Interviewer: The target is the bacterial ribosomal silencing factor RsfS: MNNLDIAKAIGKAAQDKKASRLVIQDLRNRSDICDYQVVCSASSDRQTQAICSSIEEYLKKNLQVRPIAIEGKQTGHWILIDYGSVIVHVFLEEIRDYYALEDLWSDADLVHLED

The starting design is a 70-residue minibinder: SFEFDPSNMTSEEIAQRFAEIVKEAKKEKDPEKIKEIIKALKKLLKEAKKYMGPEWIKDANLLLEALASQ

The predicted pose of the binder on its target:
């Protein structure tokens, strides 16, 4: 199981729940901590939580992969999902815009889901 | 310098405070000031990590890595 396949599956599951502004950053030549960072957002805490559940279920069913940990799901404001070398952020839109943390990696190559 | 008491904050509150400091550090253009901010953030993280979930610590280190590469 390679980490690109995991990142793409995360992206697909997020899109199925209408995640906004899905971005997958390739950090393999830039970080010692992870290979890919997935960032997406939603307009409500219920939707961020639904996106998180979609990711968990899809990866479990289709790739037999479970997250190491999930933080922030209870509030739904900033959910962090750790798949080892793939890190996922699911934000409320206003929190994402306020912090804009993915901009620190603005020169990273992007992974696109459509072939 | 950065002042907060992590012993009376939730793990998520600590992560948000850290992200706030990183957001402000992104605005700094003086390389020597950036170095000092990174050093202070590393010290803060060392003190705060016993109150943080391990995934928030991982994300904090990822943010520090990104700042250092600016």
């Amino acid at each position: 199981m390679n980490n690109l396949d995991i990142a793409k599956a995360i992206g697909k599951a997020a899109q199925d729940k209408k995640a906004s502004r899905l971005v997958i950053q390739d950090l393999r030549n830039r970080s010692d901590i992870c290979d890919y960072q997935v960032v997406c957002s939603a307009s409500s805490d219920r939707q961020t939580q639904a996106i998180c559940s979609s990711i968990e279920e899809y990866l479990k069913k289709n790739l037999q992969v479970r997250p190491i940990a999930i933080e922030g799901k209870q509030t739904g404001h900033w959910i962090l999902i750790d798949y080892g070398s793939v890190i996922v952020h699911v934000f409320l839109e206003e929190i994402r815009d306020y912090y804009a943390l993915e901009d620190l990696w603005s020169d990273a190559d992007l992974v696109h889901l459509e072939d | 310098s950065f002042e907060f008491d992590p012993s009376n904050m939730t793990s998520e509150e600590i992560a948000q405070r850290f992200a706030e400091i990183v957001k402000e550090a992104k605005k700094e253009k003086d390389p020597e000031k950036i170095k000092e901010i990174i050093k202070a953030l590393k010290k803060l993280l060392k003190e705060a990590k016993k109150y943080m979930g391990p995934e928030w610590i991982k994300d904090a280190n990822l943010l520090l890595e990104a700042l250092a590469s600016q």

Where does it sit?

Designer: Binder helix 1 lies against target W78, Y98 and Y99. Helix 3 runs across target strand residues E71, L80 and H89 toward I33, L104 and W105. All structures and binding outcomes here are computed, not measured.

Interviewer: Is it true that swapping K23I+L63W+E65Y into the binder leaves binding unaffected?

Designer: No, predicted binding drops sharply. Originally, K23 touches target Y98 and Y99, L63 touches target L101, and E65 hydrogen-bonds to target S31 and D32. The new rings may crowd helix 3, but no reliable pose emerges to show it.

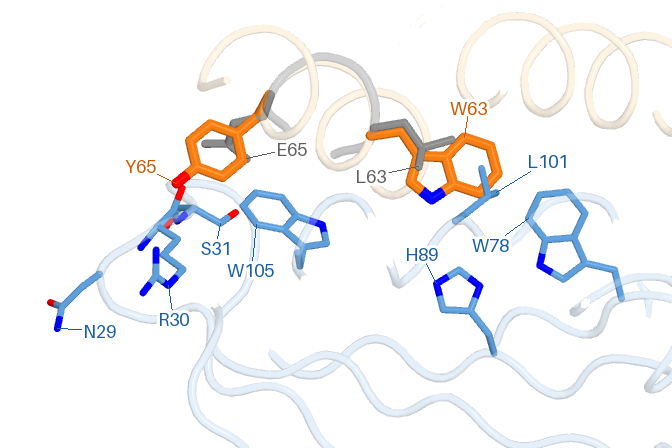
E65Y and L63W overlaid on the earlier pose near target S31 and L101, with old side chains gray, new ones orange and target residues blue. Dashes in these pictures mark polar contacts in a single prediction; a bond that most other predictions lack is treated as absent in the text.

Interviewer: How does E20W+G53Y+E55Q change binding?

Designer: It severely erodes predicted binding. The swaps replace E20, which hydrogen-bonds to target Y98, a loop glycine, and E55 beside target E71. The loop may need glycine's flexibility, though the new placement is uncertain.

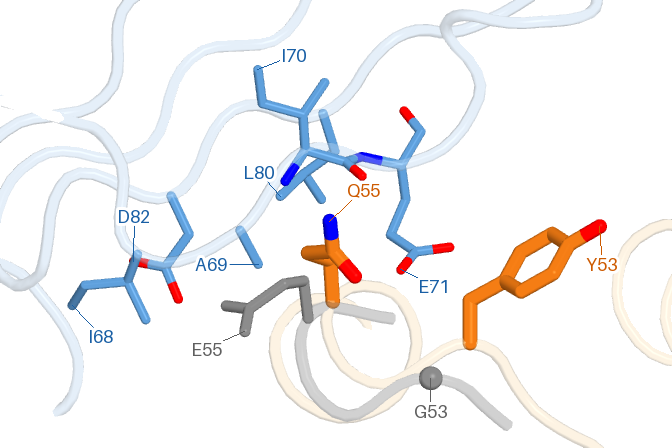
E55Q and G53Y near target A69, E71 and D82.

Interviewer: Does Q16V+E65W+A66W make a weaker binder?

Designer: Yes, far weaker in the prediction, with no dependable pose. A66 nestles against target L104 and W105, where tryptophan may not fit. The swaps also remove Q16's side chain from target W78 and E65's from target S31.

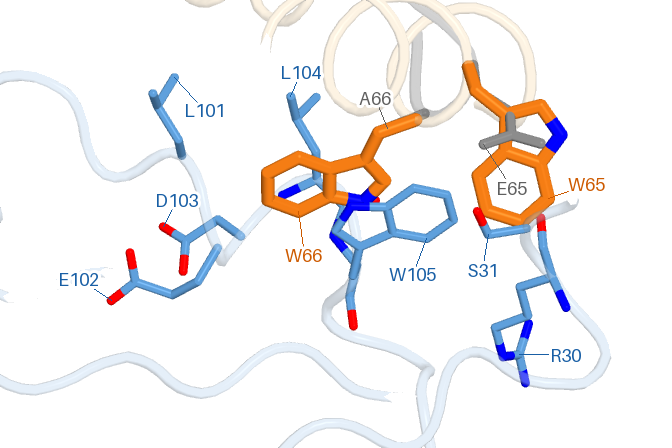
E65W and A66W overlaid on the earlier pose near target S31, L104 and W105.

Interviewer: True or false: Q16L+A19L+L62A binds less well than the start.

Designer: True, it is expected to bind much less well, and its position is unresolved. Leucine may overfill A19's space against target W78 and Y99, while alanine probably cannot cover target I33, C34 and W105 as L62 does.

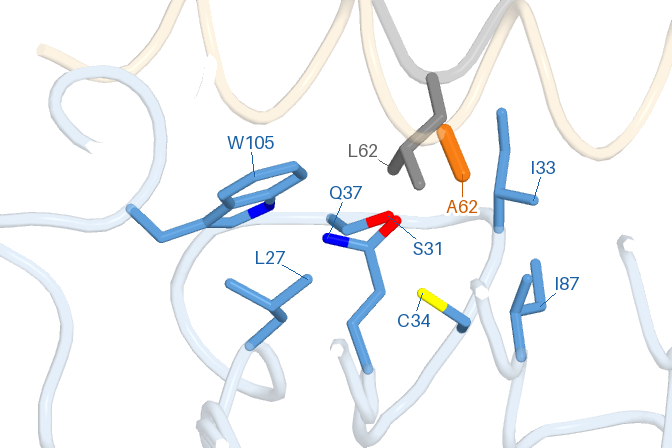
L62A near target I33, C34 and W105.

Interviewer: Is binding unaffected by Q16E+E20S+E55Q?

Designer: No, modelled binding falls steeply. E55Q removes a negative charge near target D82, but any relief may be outweighed by disturbing Q16 on target W78 and E20 on target Y98. Without a trustworthy pose, the cause stays open.

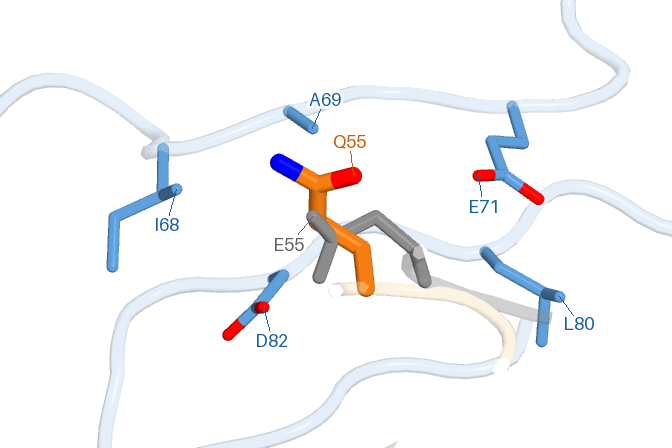
E55Q near target E71, L80 and D82.

Interviewer: What does D59L do to binding?

Designer: It boosts predicted binding, and this variant becomes the working design. In helix 3, aspartate's hydrogen bond to target H89 gives way to leucine resting on target W78. This largely nonpolar patch apparently prefers a hydrophobic side chain to a charge. The gain comes even though binder E12 lets go of target T75.

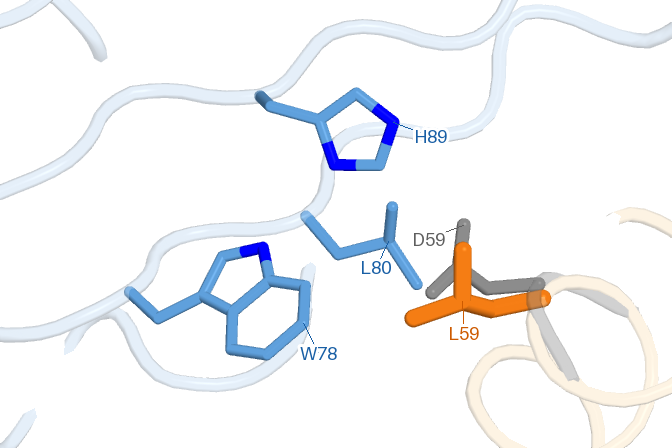
D59L near target W78, L80 and H89.

Interviewer: Might E20K+K23I+W56K weaken that design?

Designer: Yes, it is computed to be much weaker. K20 keeps the hydrogen bond to target Y98, and I23 shifts to target Y99 and L104. K56 forms a salt bridge with target E71 but loses tryptophan's packing against target W78 and L80, plausibly a poor trade.

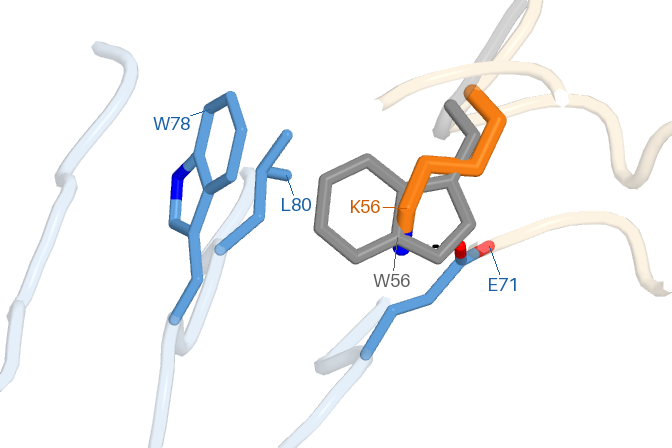
W56K near target E71, W78 and L80.

Interviewer: True or false: E12V+A19S+L62V binds less well than the working design.

Designer: True, predicted binding is far poorer. V12 has no stable partner, S19 loses alanine's fit against target W78 and Y99, and the shorter V62 no longer reaches target W105. Both helices seem to lose nonpolar contact.

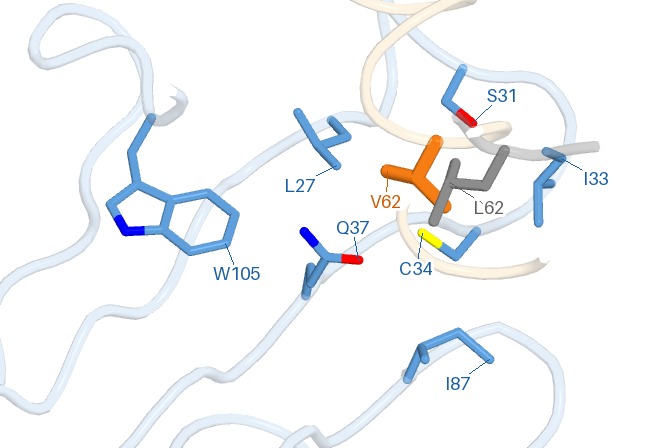
L62V near target I33, C34 and W105.

Interviewer: Would V22Y+E55G+N61A leave binding as it is?

Designer: No, predicted binding rises, and all three swaps carry forward. The backbone at G55 and W56 now hydrogen-bonds to target E71, and E12 regains target T75. Removing an acidic side chain near target D82 may let helix 3 settle closer. Y22 loses valine's contact with target L104, and A61 only grazes target I33, but no swap can be credited alone.

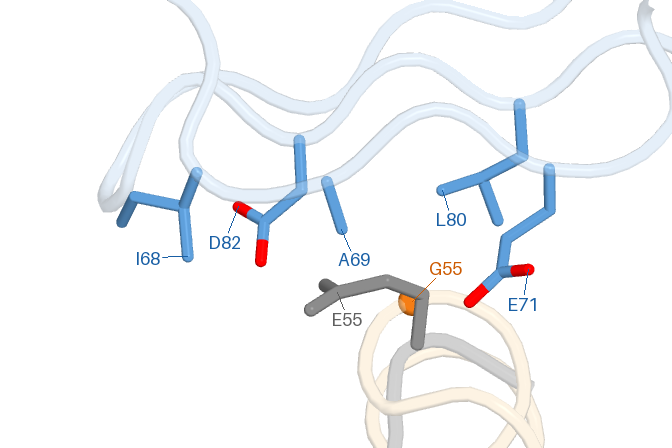
E55G near target A69, E71 and D82.

Interviewer: Briefly, how does I21L+P54A+L63K change binding?

Designer: It greatly erodes modelled binding, leaving no credible pose. I21 and P54 have little or no target contact, whereas L63 rests on target L101 and L104. A charge among those leucines is the likeliest problem.

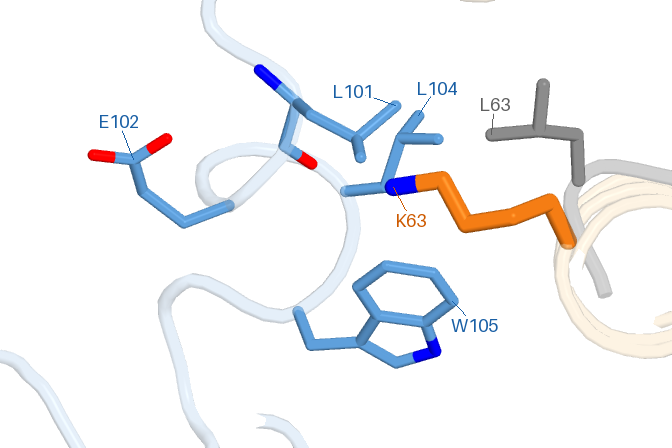
L63K overlaid on the earlier pose near target L101, L104 and W105.

Interviewer: Is the E20L+L64F+L67Y variant a weaker binder?

Designer: It is predicted to be stronger, in fact, and becomes the working design. L20 gives up a hydrogen bond but still lies against target Y98 and Y99, whose rings should suit leucine. Binder L59 gains target H89, and L63 gains target W105. F64 and Y67 make no lasting target contact, so any contribution from them is probably indirect.

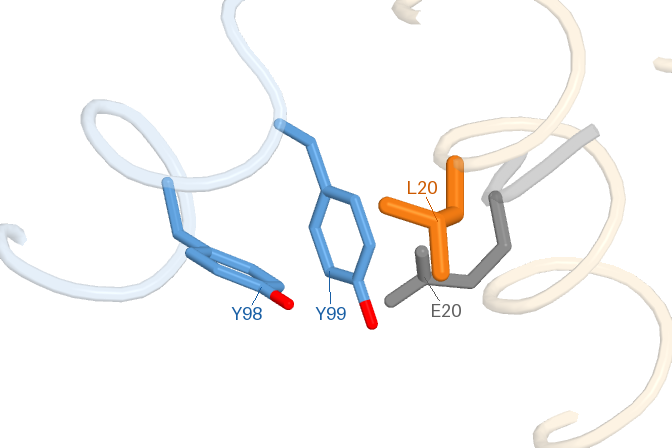
E20L near target Y98 and Y99.

Interviewer: True or false: with E12W+A61K+A66V, the design no longer binds as well.

Designer: True, computed binding declines. W12 loses glutamate's hydrogen bond to target T75, and Q16 slips off target W78. Those losses may explain it, since K61 still only brushes target I33 and V66 keeps target L104 and W105.

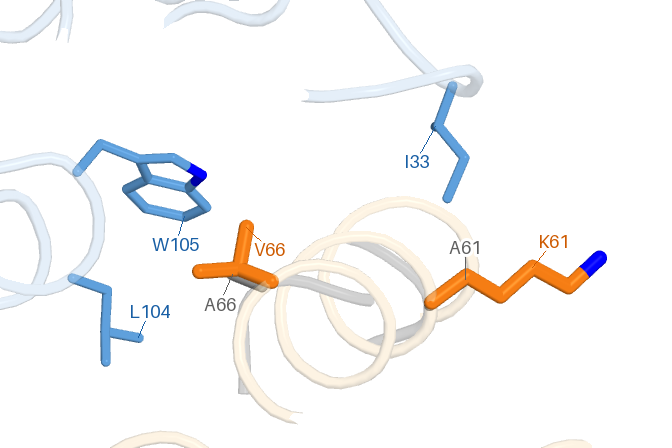
A66V and A61K near target I33, L104 and W105.

Interviewer: Is it true that E65Q leaves binding unaffected?

Designer: Yes, predicted binding is essentially unchanged, so E65 stays. Glutamine still hydrogen-bonds to target S31 and D32. Removing the negative charge beside that aspartate apparently matters little.

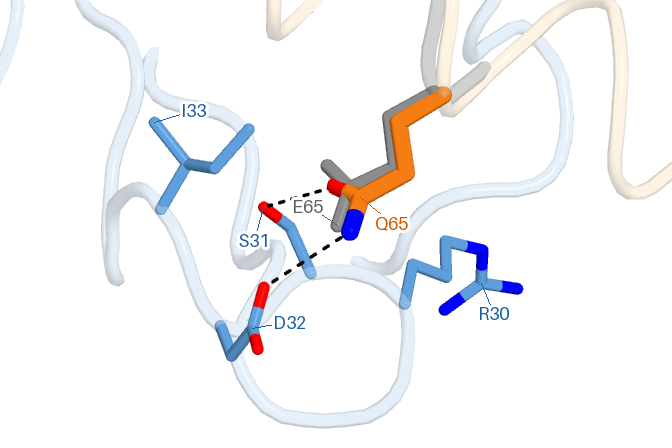
E65Q near target S31, D32 and I33.

Interviewer: What is the effect of A19R+P54E+G55S?

Designer: Expected binding drops heavily, and the pose is uncertain. Arginine may be too large for A19's place against target W78 and Y99. E54 adds an acid near target E71, and serine could disturb G55's backbone bond there.

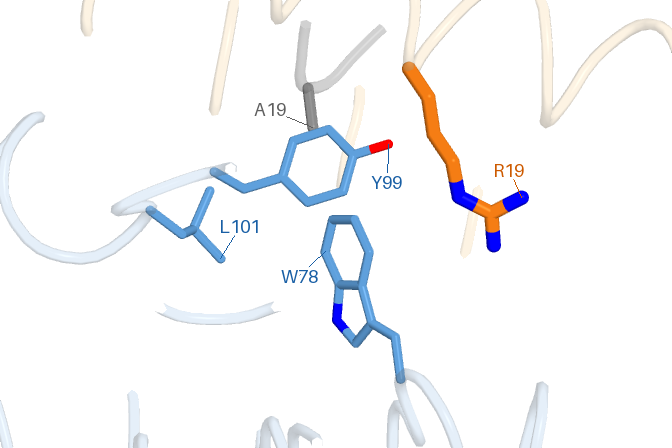
A19R near target W78, Y99 and L101.

Interviewer: Does L20E+K23E+E65Q weaken the binder?

Designer: Yes, greatly, by the prediction. E20 still touches target Y98 and Y99, but E23 loses lysine's hydrogen bond to the target Y98 backbone. Since E65Q alone is neutral, suspicion falls on the two new acids in helix 1.

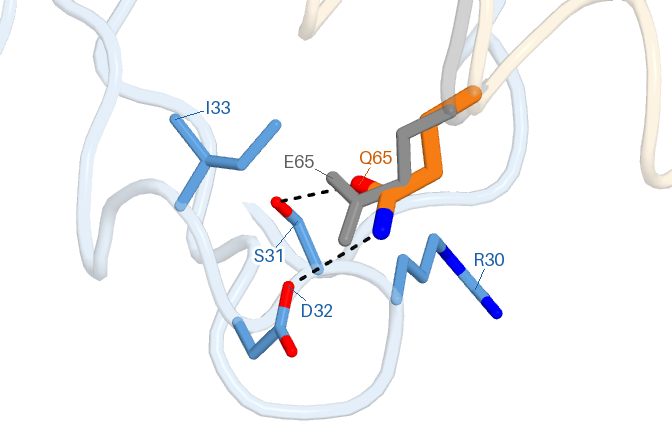
E65Q beside target R30, S31, D32 and I33.

Interviewer: True or false: E12R binds less well than the working design.

Designer: True, modelled binding is lower. Glutamate hydrogen-bonds to target T75 and rests against it, while arginine only skims it. This lone swap suggests that the contact helps the working design.

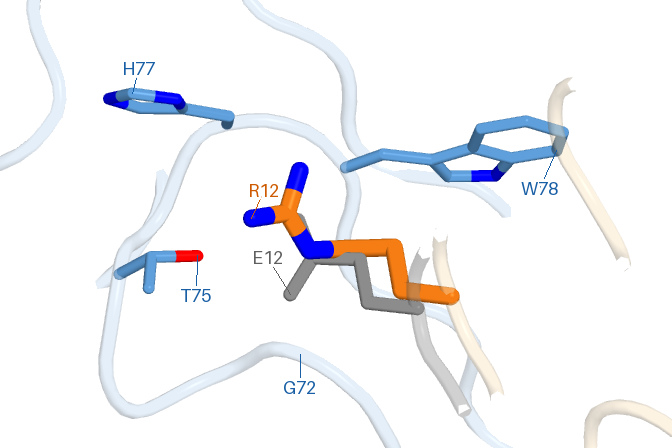
E12R near target G72, T75 and W78.

Interviewer: Would binding be unchanged by Q16E+A19D+K23R?

Designer: No, predicted binding plunges. Positions 16 and 19 leave target W78 and Y99, and E12 loses target T75. D19 and R23 both hydrogen-bond to target Y98, which seems not to repay the lost packing.

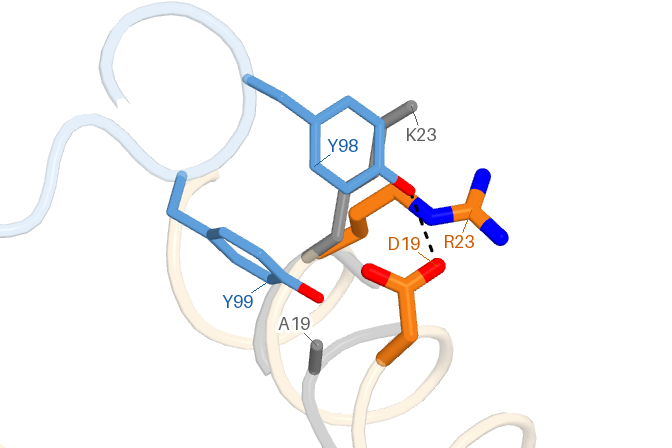
A19D and K23R near target Y98 and Y99, with the old binder overlaid on the new pose.

Interviewer: Which design comes out best?

Designer: The one carrying E20L+V22Y+E55G+D59L+N61A+L64F+L67Y, predicted to bind far better than the start, with a confidently modelled interface: SFEFDPSNMTSEEIAQRFALIYKEAKKEKDPEKIKEIIKALKKLLKEAKKYMGPGWIKLAALLFEAYASQ

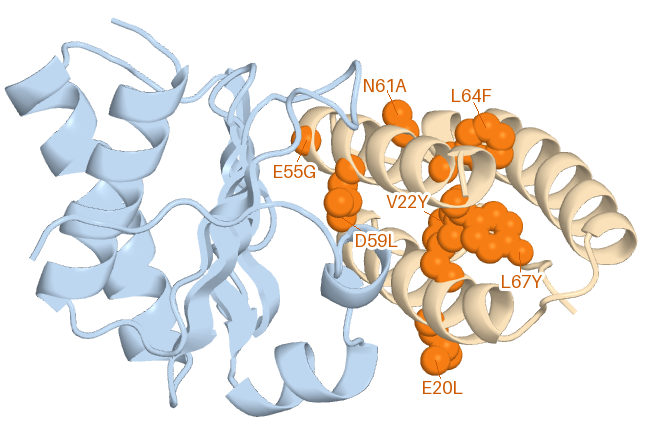
The final complex, with the target pale blue, the binder pale orange and changed side chains as orange spheres.

Interviewer: What does this target want from a binder?

Designer: The predictions favor a hydrophobic face on helix 3: W56 and L59 over target W78 and L80, L62 reaching target I33 and W105, and L63 and A66 along target L101, L104 and W105. Leucine at 59 is the only gain traced to a single swap. On helix 1, they favor Q16 and a small A19 against target W78 and Y99, with L20 on the target's tyrosine pair.

Around that core, they favor polar links: E12 to target T75, K23 to the target Y98 backbone, G55's backbone to target E71, and glutamate or glutamine at 65 to target S31. K58 forms a salt bridge with target D82, though no variant tests it.

They disfavor arginine at 12 and, on evidence from combined swaps only, bulk or polarity at 19, an acid at 23, lysine at 56 or 63, and a shorter side chain at 62.